The target is a lipocalin/cytosolic fatty-acid binding domain-containing protein from Amblyomma ticks: MLTMLTVALSLFSLVSSKSSNAQNIPYEEDPVHFHEQYILHVVTINERLYTKSRNHQTSSHYRCQSADMIERISDTEYKYKLRARNGNQSTDPYVEHKAYAKLFKTGKHSDYNAASITMLNSIDPSLRRVSGSGPGTLHEVHTTMKLMTMNDKETCFVFVVETGGNQKQCEILMTATTAAENIPEQCKKVYEKECLGPYLTLYDNTCQ

The starting binder is a nanobody (VHH) of 112 residues: EVQLVESGGGLVQAGGSLRLSCVASGIDVATRVLAWYRQPPGNERDWVATIFGRDTFYADSVKGRFTVSRDNAKNTLYLQMNSLEPEDTATYYCWDDLEDIWGQGTLVTVSS

This is the structural model for those sequences.
Amino acid sequence: MLTMLTVALSLFSLVSSKSSNAQNIPYEEDPVHFHEQYILHVVTINERLYTKSRNHQTSSHYRCQSADMIERISDTEYKYKLRARNGNQSTDPYVEHKAYAKLFKTGKHSDYNAASITMLNSIDPSLRRVSGSGPGTLHEVHTTMKLMTMNDKETCFVFVVETGGNQKQCEILMTATTAAENIPEQCKKVYEKECLGPYLTLYDNTCQ
Amino acid sequence: EVQLVESGGGLVQAGGSLRLSCVASGIDVATRVLAWYRQPPGNERDWVATIFGRDTFYADSVKGRFTVSRDNAKNTLYLQMNSLEPEDTATYYCWDDLEDIWGQGTLVTVSS
Repeated sequence: MLTMLTVALSLFSLVSSKSSNAQNIPYEEDPVHFHEQYILHVVTINERLYTKSRNHQTSSHYRCQSADMIERISDTEYKYKLRARNGNQSTDPYVEHKAYAKLFKTGKHSDYNAASITMLNSIDPSLRRVSGSGPGTLHEVHTTMKLMTMNDKETCFVFVVETGGNQKQCEILMTATTAAENIPEQCKKVYEKECLGPYLTLYDNTCQ
Repeated sequence: EVQLVESGGGLVQAGGSLRLSCVASGIDVATRVLAWYRQPPGNERDWVATIFGRDTFYADSVKGRFTVSRDNAKNTLYLQMNSLEPEDTATYYCWDDLEDIWGQGTLVTVSS
């Protein structure tokens, strides 16, 4: 009986964690950086955006991941064509599907900085809402992306993807015309500082 | 204009087989995420199977009995349905994810 009581009281040390919370405002929610985070500048790009690199492993074997904005539905809703190659070889087939991006504001942002991405789940659609129209399939899958930074030329973008977990999951996007080049310094600096590498590269010169 | 046209439905005895076809025009089946849905009489439309790149996915109720496939040269999606049960009675629809376009459907009736 006494041994059960000693386990319940061992976690009282909240004083030291208070100061770290005050100092740990995320980059994507720090007002100093809001001017780097106008997501409307991203969704008005008509050029294909490639996922250049990300800092997290997935079970996906897809490469050459890209997004094209194909329809502006409203000021805050955009339809995207998502495209990826199913495999590592240049002859492997591509898959195209849709996603919807709905813009919103997080924290103290006065301008749109985030998007909710809705798409068909590729693993088991029966567990999730199918986008659009079918009765009995009402659970949508949403992924949140927050723009952390972009460079002055608007050719690179660092997003944080909220997937749950202790480490920030990040992606670097680049415009198709620049995707073969080195990552611009602004995006590289923020990615290395906030996302803590590694560079898992999804783009190469065989991407179409 | 994108069109999907299903065919191959009909009356079949329990335990039997049917192969449904969905002929596409205005899209390239090779690159699309395509799915089969079914709507039983008086019920909601239910997901049956999806082809996503090289991967295929199935509802638990049809896994092991149904097979989705495609023939890129014919621009056609197929649903092979084996070991049919009366509960498989429905109108079957094909669907293209990117365009959010449905076919008109083909009726499958499985008699006991």

The site centers on a target strand carrying V95, E96, H97 and K98. The binder's CDR1 and CDR3 hydrogen bond to this strand, its V33, F52, D97 and L98 gather around target H97, and its W95 rests on target L120. CDR2 also reaches target loop residues, including Y62, P93 and S122. Residues are numbered sequentially along each chain, without an antibody numbering scheme. All structures and binding outcomes here are computed rather than measured.

Each mutant is made from the running best, which at first is the starting binder.

## Mutant 1: T31F

Binder T31, in CDR1, makes a backbone-to-backbone hydrogen bond with target E96. T31F swaps its small, polar side chain for an aromatic ring.

T31F is predicted to impair binding and is dropped. The backbone bond survives and the ring adds a contact with target Y94, so the contacts alone do not explain the loss.

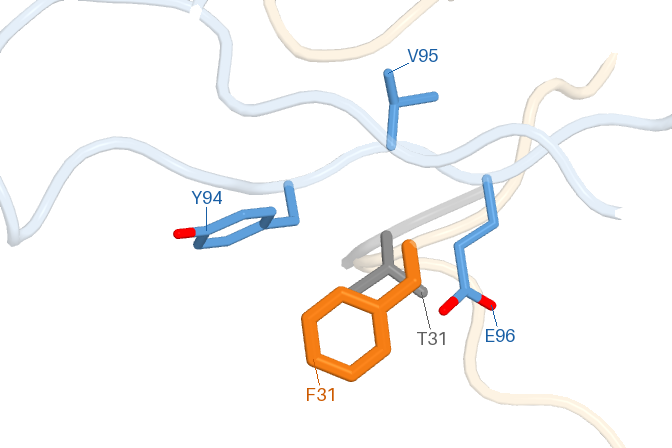
T31F beside target Y94, V95 and E96, with the old side chain in gray, the new one in orange and target residues in blue. Throughout, dashed lines are the polar contacts of just the one model drawn; the text goes by what most predictions agree on, which may be fewer bonds.

## Mutant 2: D97W

Binder D97, in CDR3, lies against target H97 and holds target K98 through a salt bridge and hydrogen bonds involving both backbones. D97W puts a large, uncharged indole in its place.

The sequence containing D97W is predicted to bind far more loosely, so D97 stays. No reliable bound arrangement emerges. Tryptophan cannot pair with the lysine's charge, and its bulk may also push the backbones apart.

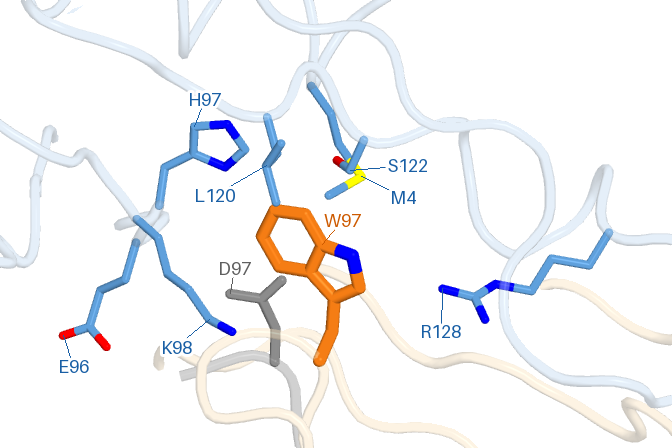
D97W among target residues including H97, K98 and L120.

## Mutant 3: F52M

The ring of binder F52, in CDR2, sits against target Y62, V95 and H97. F52M keeps the position hydrophobic but makes it flexible.

Versus the running best, the F52M variant is expected to be the weaker binder and is set aside. Methionine keeps target Y62 and V95 and reaches I123, but loses H97. Binder T31 gains contacts with target E96, which apparently do not make up for a flat ring against the histidine.

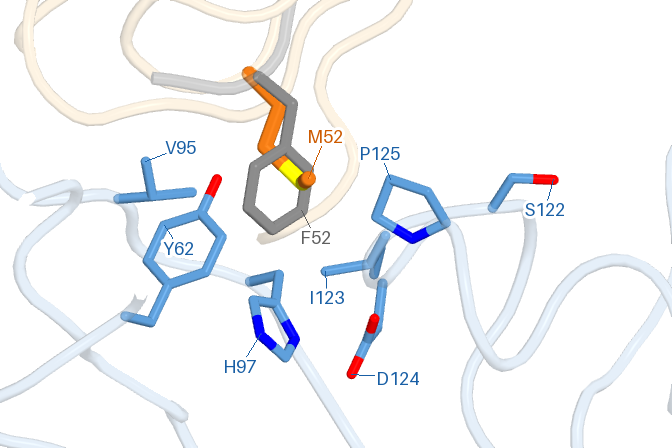
F52M with target residues including Y62, V95, H97 and I123.

## Mutant 4: V33L

Binder V33, in CDR1, touches target H97. V33L lengthens the side chain by one carbon.

Predicted binding, given V33L, drops sharply, and valine is retained. Leucine only grazes target E96 and S122. The binder shifts, separating its F52 from target Y62 and its D97 from target H97. The space here is likely too tight for leucine, so a conservative mutation disturbs contacts in other loops.

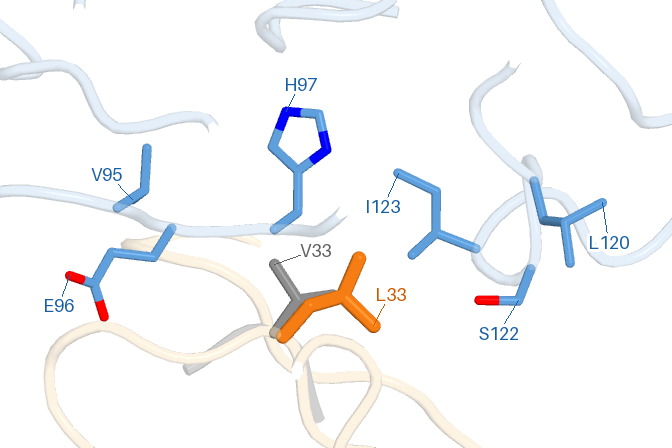
V33L with target residues including E96, H97 and S122.

## Mutant 5: T31I

T31I returns to the CDR1 threonine whose backbone bonds to target E96. Isoleucine branches at the beta carbon, as threonine does, but is larger and nonpolar.

T31I is predicted to improve binding, and this mutant becomes the running best. I31 keeps the backbone bond and fits against target Y94 and E96, while a shift in pose brings binder framework residue W47 onto target H139. Phenylalanine also reaches Y94, so the advantage may lie in adding contact while keeping a beta-branched shape, which suits an extended backbone.

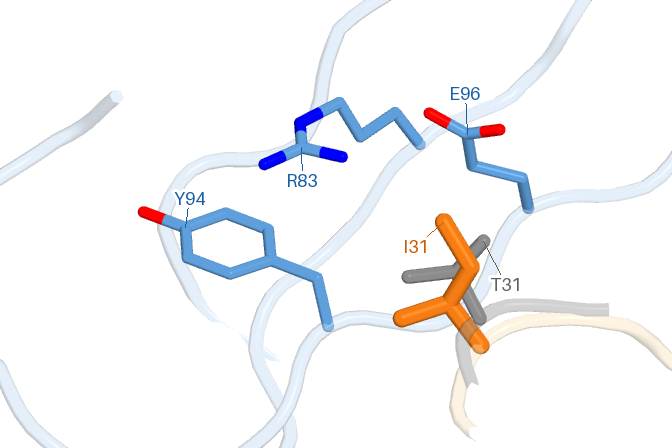
T31I beside target R83, Y94 and E96.

## Mutant 6: F52Q, D97E and L98E

Binder F52 now touches target Y62, V95, H97 and S122, and binder D97 still pairs with target K98. Binder L98, in CDR3, lies against target K81, H97 and K98, with a backbone hydrogen bond to K79. F52Q and L98E make hydrophobic positions polar, and D97E lengthens the acid.

The sequence containing all three is expected to bind far more loosely and is discarded. It has no dependable modelled pose. Lost hydrophobic packing and a displaced charge are both plausible causes, but their effects cannot be separated.

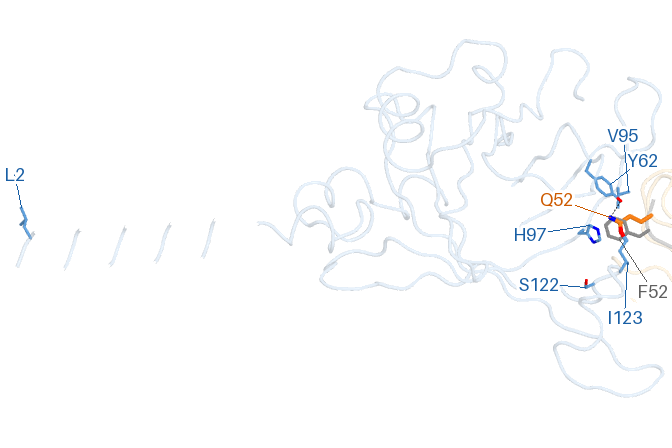
F52Q with target residues including Y62, V95, H97 and S122.

## Mutant 7: D97F

In the running best, binder D97 contacts target H97 and L120 as well as bonding to K98. D97F offers these neighbors a nonpolar ring.

Versus the running best, the D97F variant is predicted to be much the weaker binder, so aspartate remains. The mutant cannot be placed on the target with confidence. As with tryptophan, the likely problem is that bulk replaces a compact group that supplies charge and accepts hydrogen bonds.

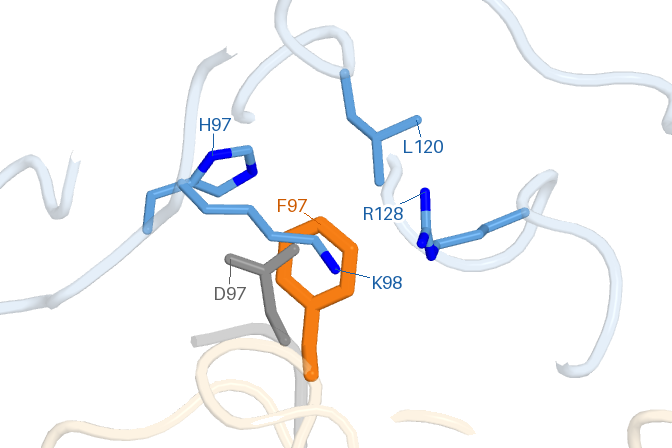
D97F among target H97, K98, L120 and R128.

## Mutant 8: F57D

Binder F57, in CDR2, covers target S122, I123 and P125. F57D exchanges its ring for a short acid.

Modelled binding, given F57D, drops steeply, and the mutation is left behind. Aspartate only brushes target R128. The pose moves, taking binder F52 off target Y62 and V95 and binder W47 off target H139. The ring probably steadies CDR2 on a largely nonpolar patch that aspartate cannot cover.

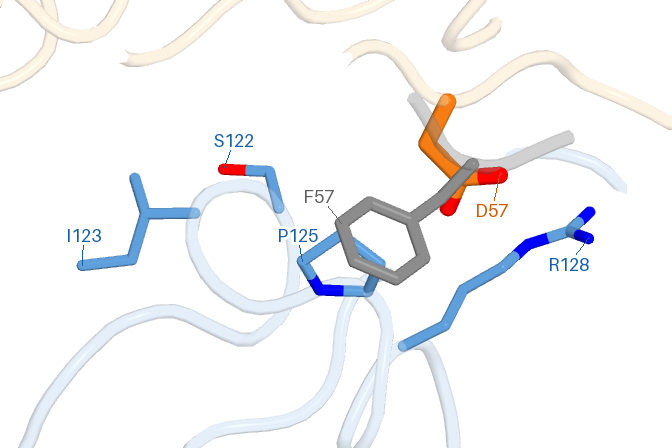
F57D beside target S122, I123, P125 and R128.

## Mutant 9: F52M, D55N and E99D

F52M again removes the ring that meets target Y62, V95, H97 and S122. With it come D55N in CDR2 and E99D in CDR3, at binder positions with no lasting target contact.

Together these mutations are expected to impair binding, and none is kept. M52 touches target V95 and I123, N55 skims target N86, and D99 stays unengaged. Binder D100 takes over the salt bridge to target K98 from binder D97, and binder W47 moves from target H139 to G136. F52M is a likely contributor, given its earlier result alone.

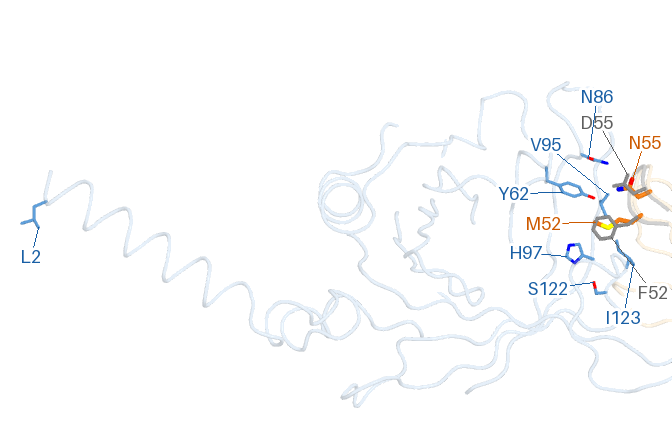
F52M and D55N with target residues including N86, V95, H97 and I123.

## Mutant 10: L98Y

Binder L98 nestles against target K81, H97 and K98, and its backbone bonds to target K79. L98Y introduces a longer, more rigid side chain tipped with a hydroxyl.

The sequence containing L98Y is predicted to bind far more loosely, so leucine stays. No trustworthy pose is found. Lysines have hydrocarbon stems beneath their charged tips, and these may form a niche with the histidine that fits leucine but cannot hold tyrosine.

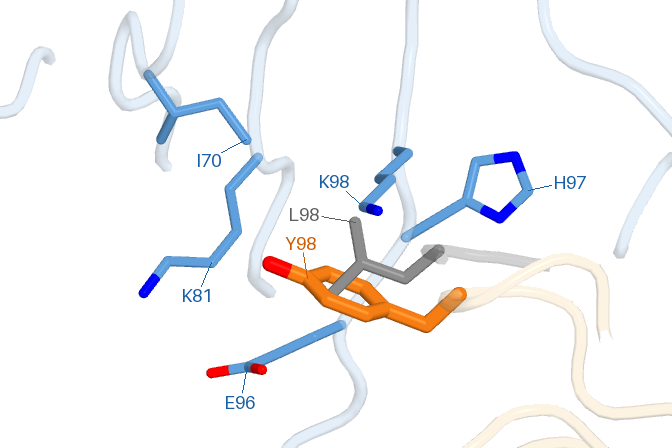
L98Y among target I70, K81, E96, H97 and K98.

## Mutant 11: V33K, T50G and L98R

V33K and L98R put positive charges at two binder positions that touch target H97. T50G removes a CDR2 side chain that makes no consistent target contact.

Versus the running best, this variant is predicted to be a far weaker binder and is rejected. Its placement on the target is uncertain. Arginine may be repelled by target K81 and K98, lysine may crowd the histidine, and glycine may loosen CDR2, but no single cause is isolated.

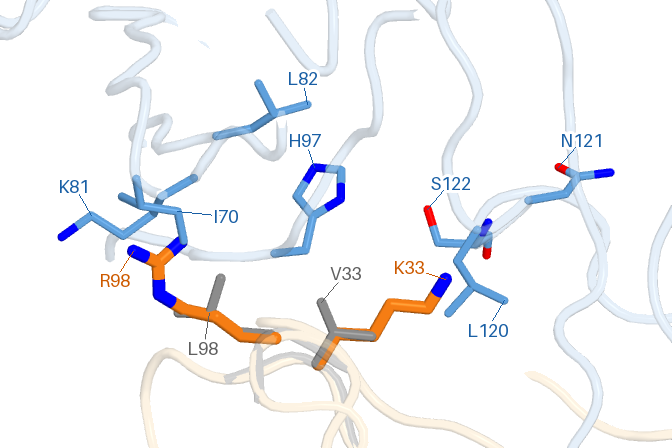
V33K and L98R laid onto the earlier design's pose, near target residues including K81, H97 and L120.

## Mutant 12: F52M

F52M now appears alone on the binder carrying I31, where the ring at 52 contacts target Y62, V95, H97 and S122.

Computed binding, given F52M, drops, and phenylalanine is retained. Methionine touches only target V95 and I123. The pose shifts, binder V33 reaches target I123, and the salt bridge to target K98 again passes from binder D97 to D100. That exchange therefore needs neither D55N nor E99D, suggesting that the ring helps set how CDR3 meets the target.

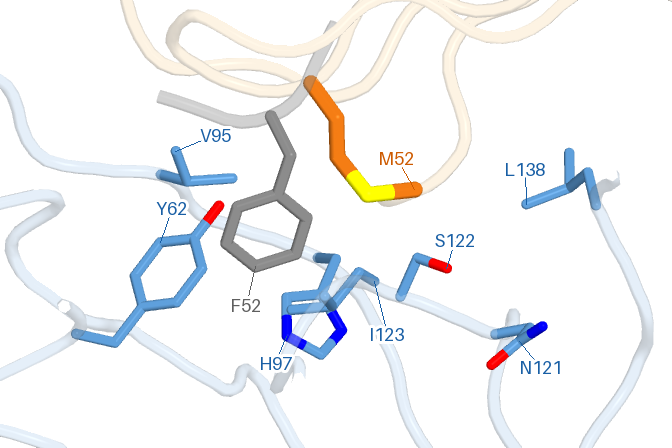
F52M with target residues including Y62, V95, H97, S122 and I123.

## Mutant 13: R54H, F57V and L98S

Binder R54, in CDR2, forms a salt bridge with target D92 and leans on P93. R54H shortens it, F57V shrinks the side chain covering target S122, I123 and P125, and L98S trims the one against target K81, H97 and K98.

The combination is predicted to impair binding severely and goes no further. No convincing complex emerges. Thinning three contact patches at once may be responsible, though each mutation's share is unknown.

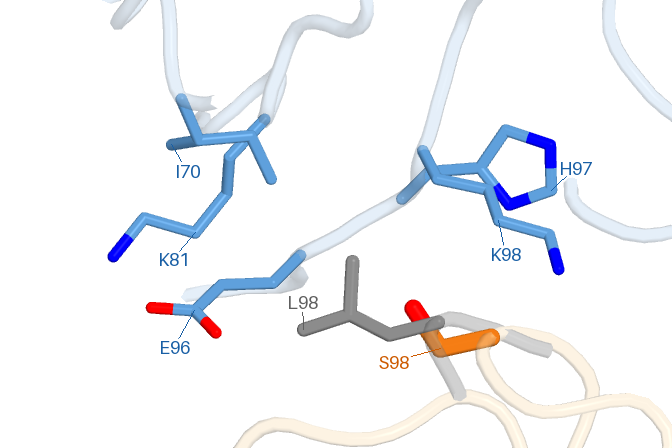
L98S among target I70, K81, E96, H97 and K98.

## Mutant 14: L98S

Here L98S stands alone, placing a small, polar side chain where leucine meets target K81, H97 and K98.

The sequence containing L98S is expected to bind far more loosely and is dropped. It too lacks a reliable pose, so this mutation could account for the previous result by itself. Serine could in principle keep the backbone bond to target K79. With tyrosine also disfavored, leucine's size and nonpolar shape seem to be what matter.

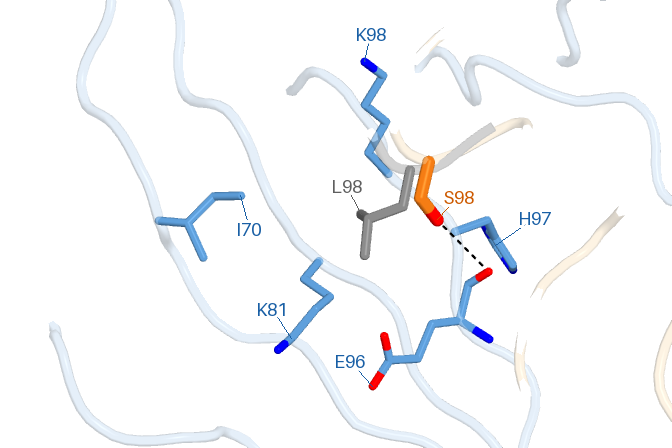
L98S with target residues including K81, H97 and K98.

## Mutant 15: F57W

F57W enlarges the binder ring that rests on target S122, I123 and P125 while keeping it aromatic.

Versus the running best, the F57W variant is modelled as the weaker binder, so F57 remains. Tryptophan keeps target S122 and P125 and trades I123 for R128. The pose shifts, and binder W47 leaves target H139. The loss is smaller than with aspartate, suggesting that a ring suits this patch but that its size also counts.

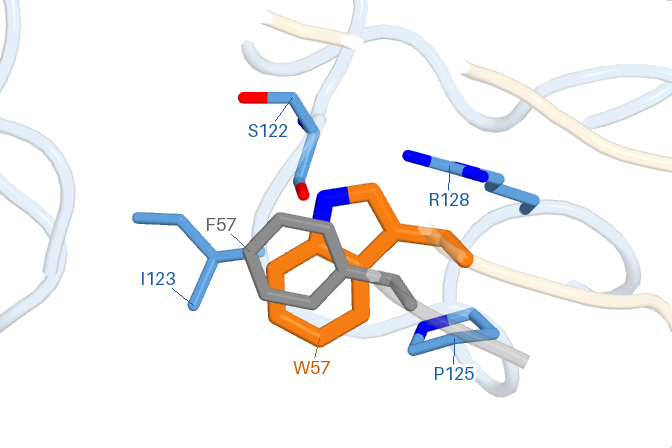
F57W beside target S122, I123, P125 and R128.

## Mutant 16: R54L

Binder R54 pairs with target D92 and touches P93. R54L removes the charge and leaves a shorter hydrocarbon side chain.

Predicted binding, given R54L, stays about level, and the running best is unchanged. Leucine gives up the salt bridge but lies against target N86 and P93. As the pose adjusts, binder F52 trades target S122 for I123, and binder W47 loses target H139. Salt bridges exposed to water often contribute little, so the new packing may be a fair exchange.

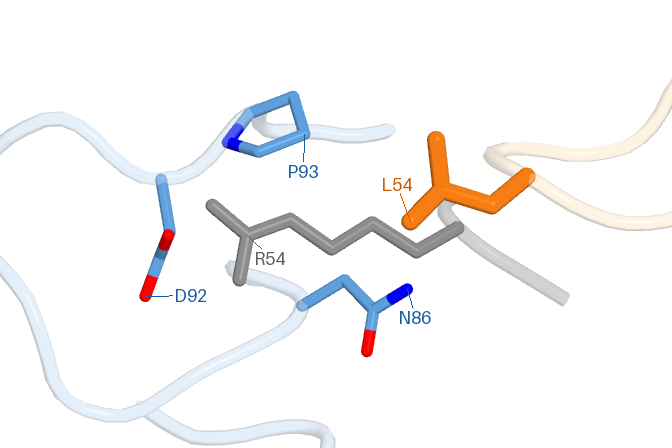
R54L beside target N86, D92 and P93.

## Mutant 17: T50L, R54L and D100P

R54L again replaces the arginine that meets target D92 and P93. T50L enlarges a CDR2 residue with no stable target contact, and D100P puts proline in CDR3, where aspartate only grazes target K98.

Together these mutations are predicted to improve binding, and the mutant becomes the running best. L50 reaches target L138, L54 rests on target N86 and P93, and P100 lightly brushes target K79 and K98. Binder E99 gains a backbone hydrogen bond to target K79, while binder W47, F52 and D97 lose contact with target H139, Y62 and H97, respectively.

Since R54L alone is about neutral, the gain may come from the new leucine-to-leucine contact, from proline stiffening CDR3, or from the mutations acting together.

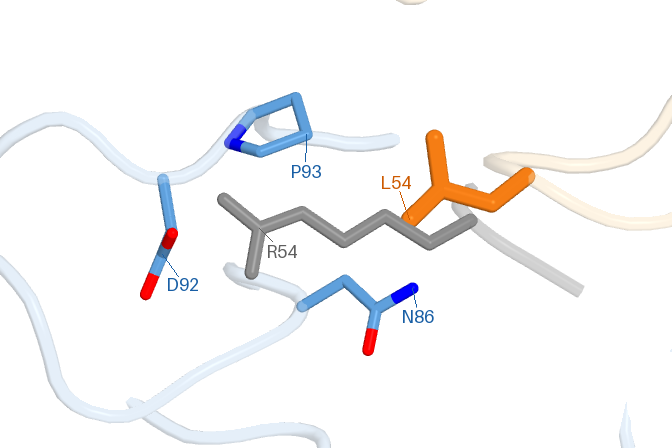
R54L with target N86, D92 and P93.

## The final design

The best design overall carries T31I, T50L, R54L and D100P: EVQLVESGGGLVQAGGSLRLSCVASGIDVAIRVLAWYRQPPGNERDWVALIFGLDTFYADSVKGRFTVSRDNAKNTLYLQMNSLEPEDTATYYCWDDLEPIWGQGTLVTVSS

It is predicted to bind more tightly than the starting nanobody, and its interface is modelled with confidence. The binder's framework takes part as well: D46 touches target G136, and W47 makes a backbone-to-backbone hydrogen bond with that glycine while resting on target L138. Binder F57 now lies against target R128.

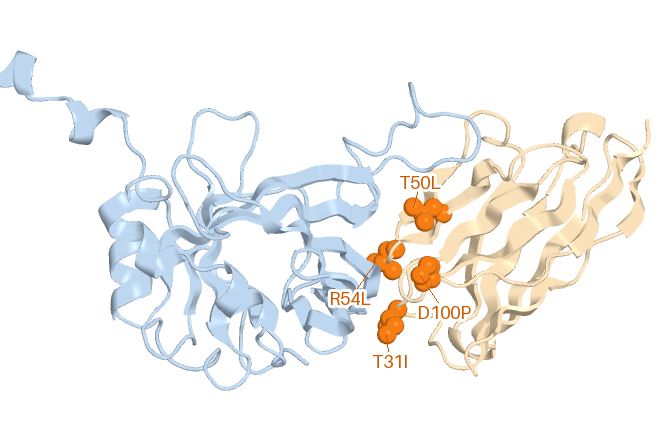
The whole final complex, with the target in pale blue, the binder in pale orange and the side chains that differ from the start as orange spheres.

## What this target wants from a binder

The predictions favor a closely fitted core around target H97 and K98. On the binder, that means aspartate at 97 to bond with the lysine, leucine at 98, a compact valine at 33 and phenylalanine at 52. They also prefer phenylalanine at 57 to either an acid or a larger ring. Binder W95 contacts target L120 in both the starting and final designs, but no mutant tests it.

The predicted gains lie around that core. Isoleucine is favored at binder position 31, against target Y94 and E96. Leucines at 50 and 54, facing target loops, are favored as a set with proline at 100, and the salt bridge from 54 appears dispensable.

The predictions argue against aromatic bulk at binder positions 31, 97 and 98, a longer side chain at 33, methionine at 52, and a small polar residue at 98. Charges at 33 and 98 also look unfavorable, although they appear only alongside other mutations.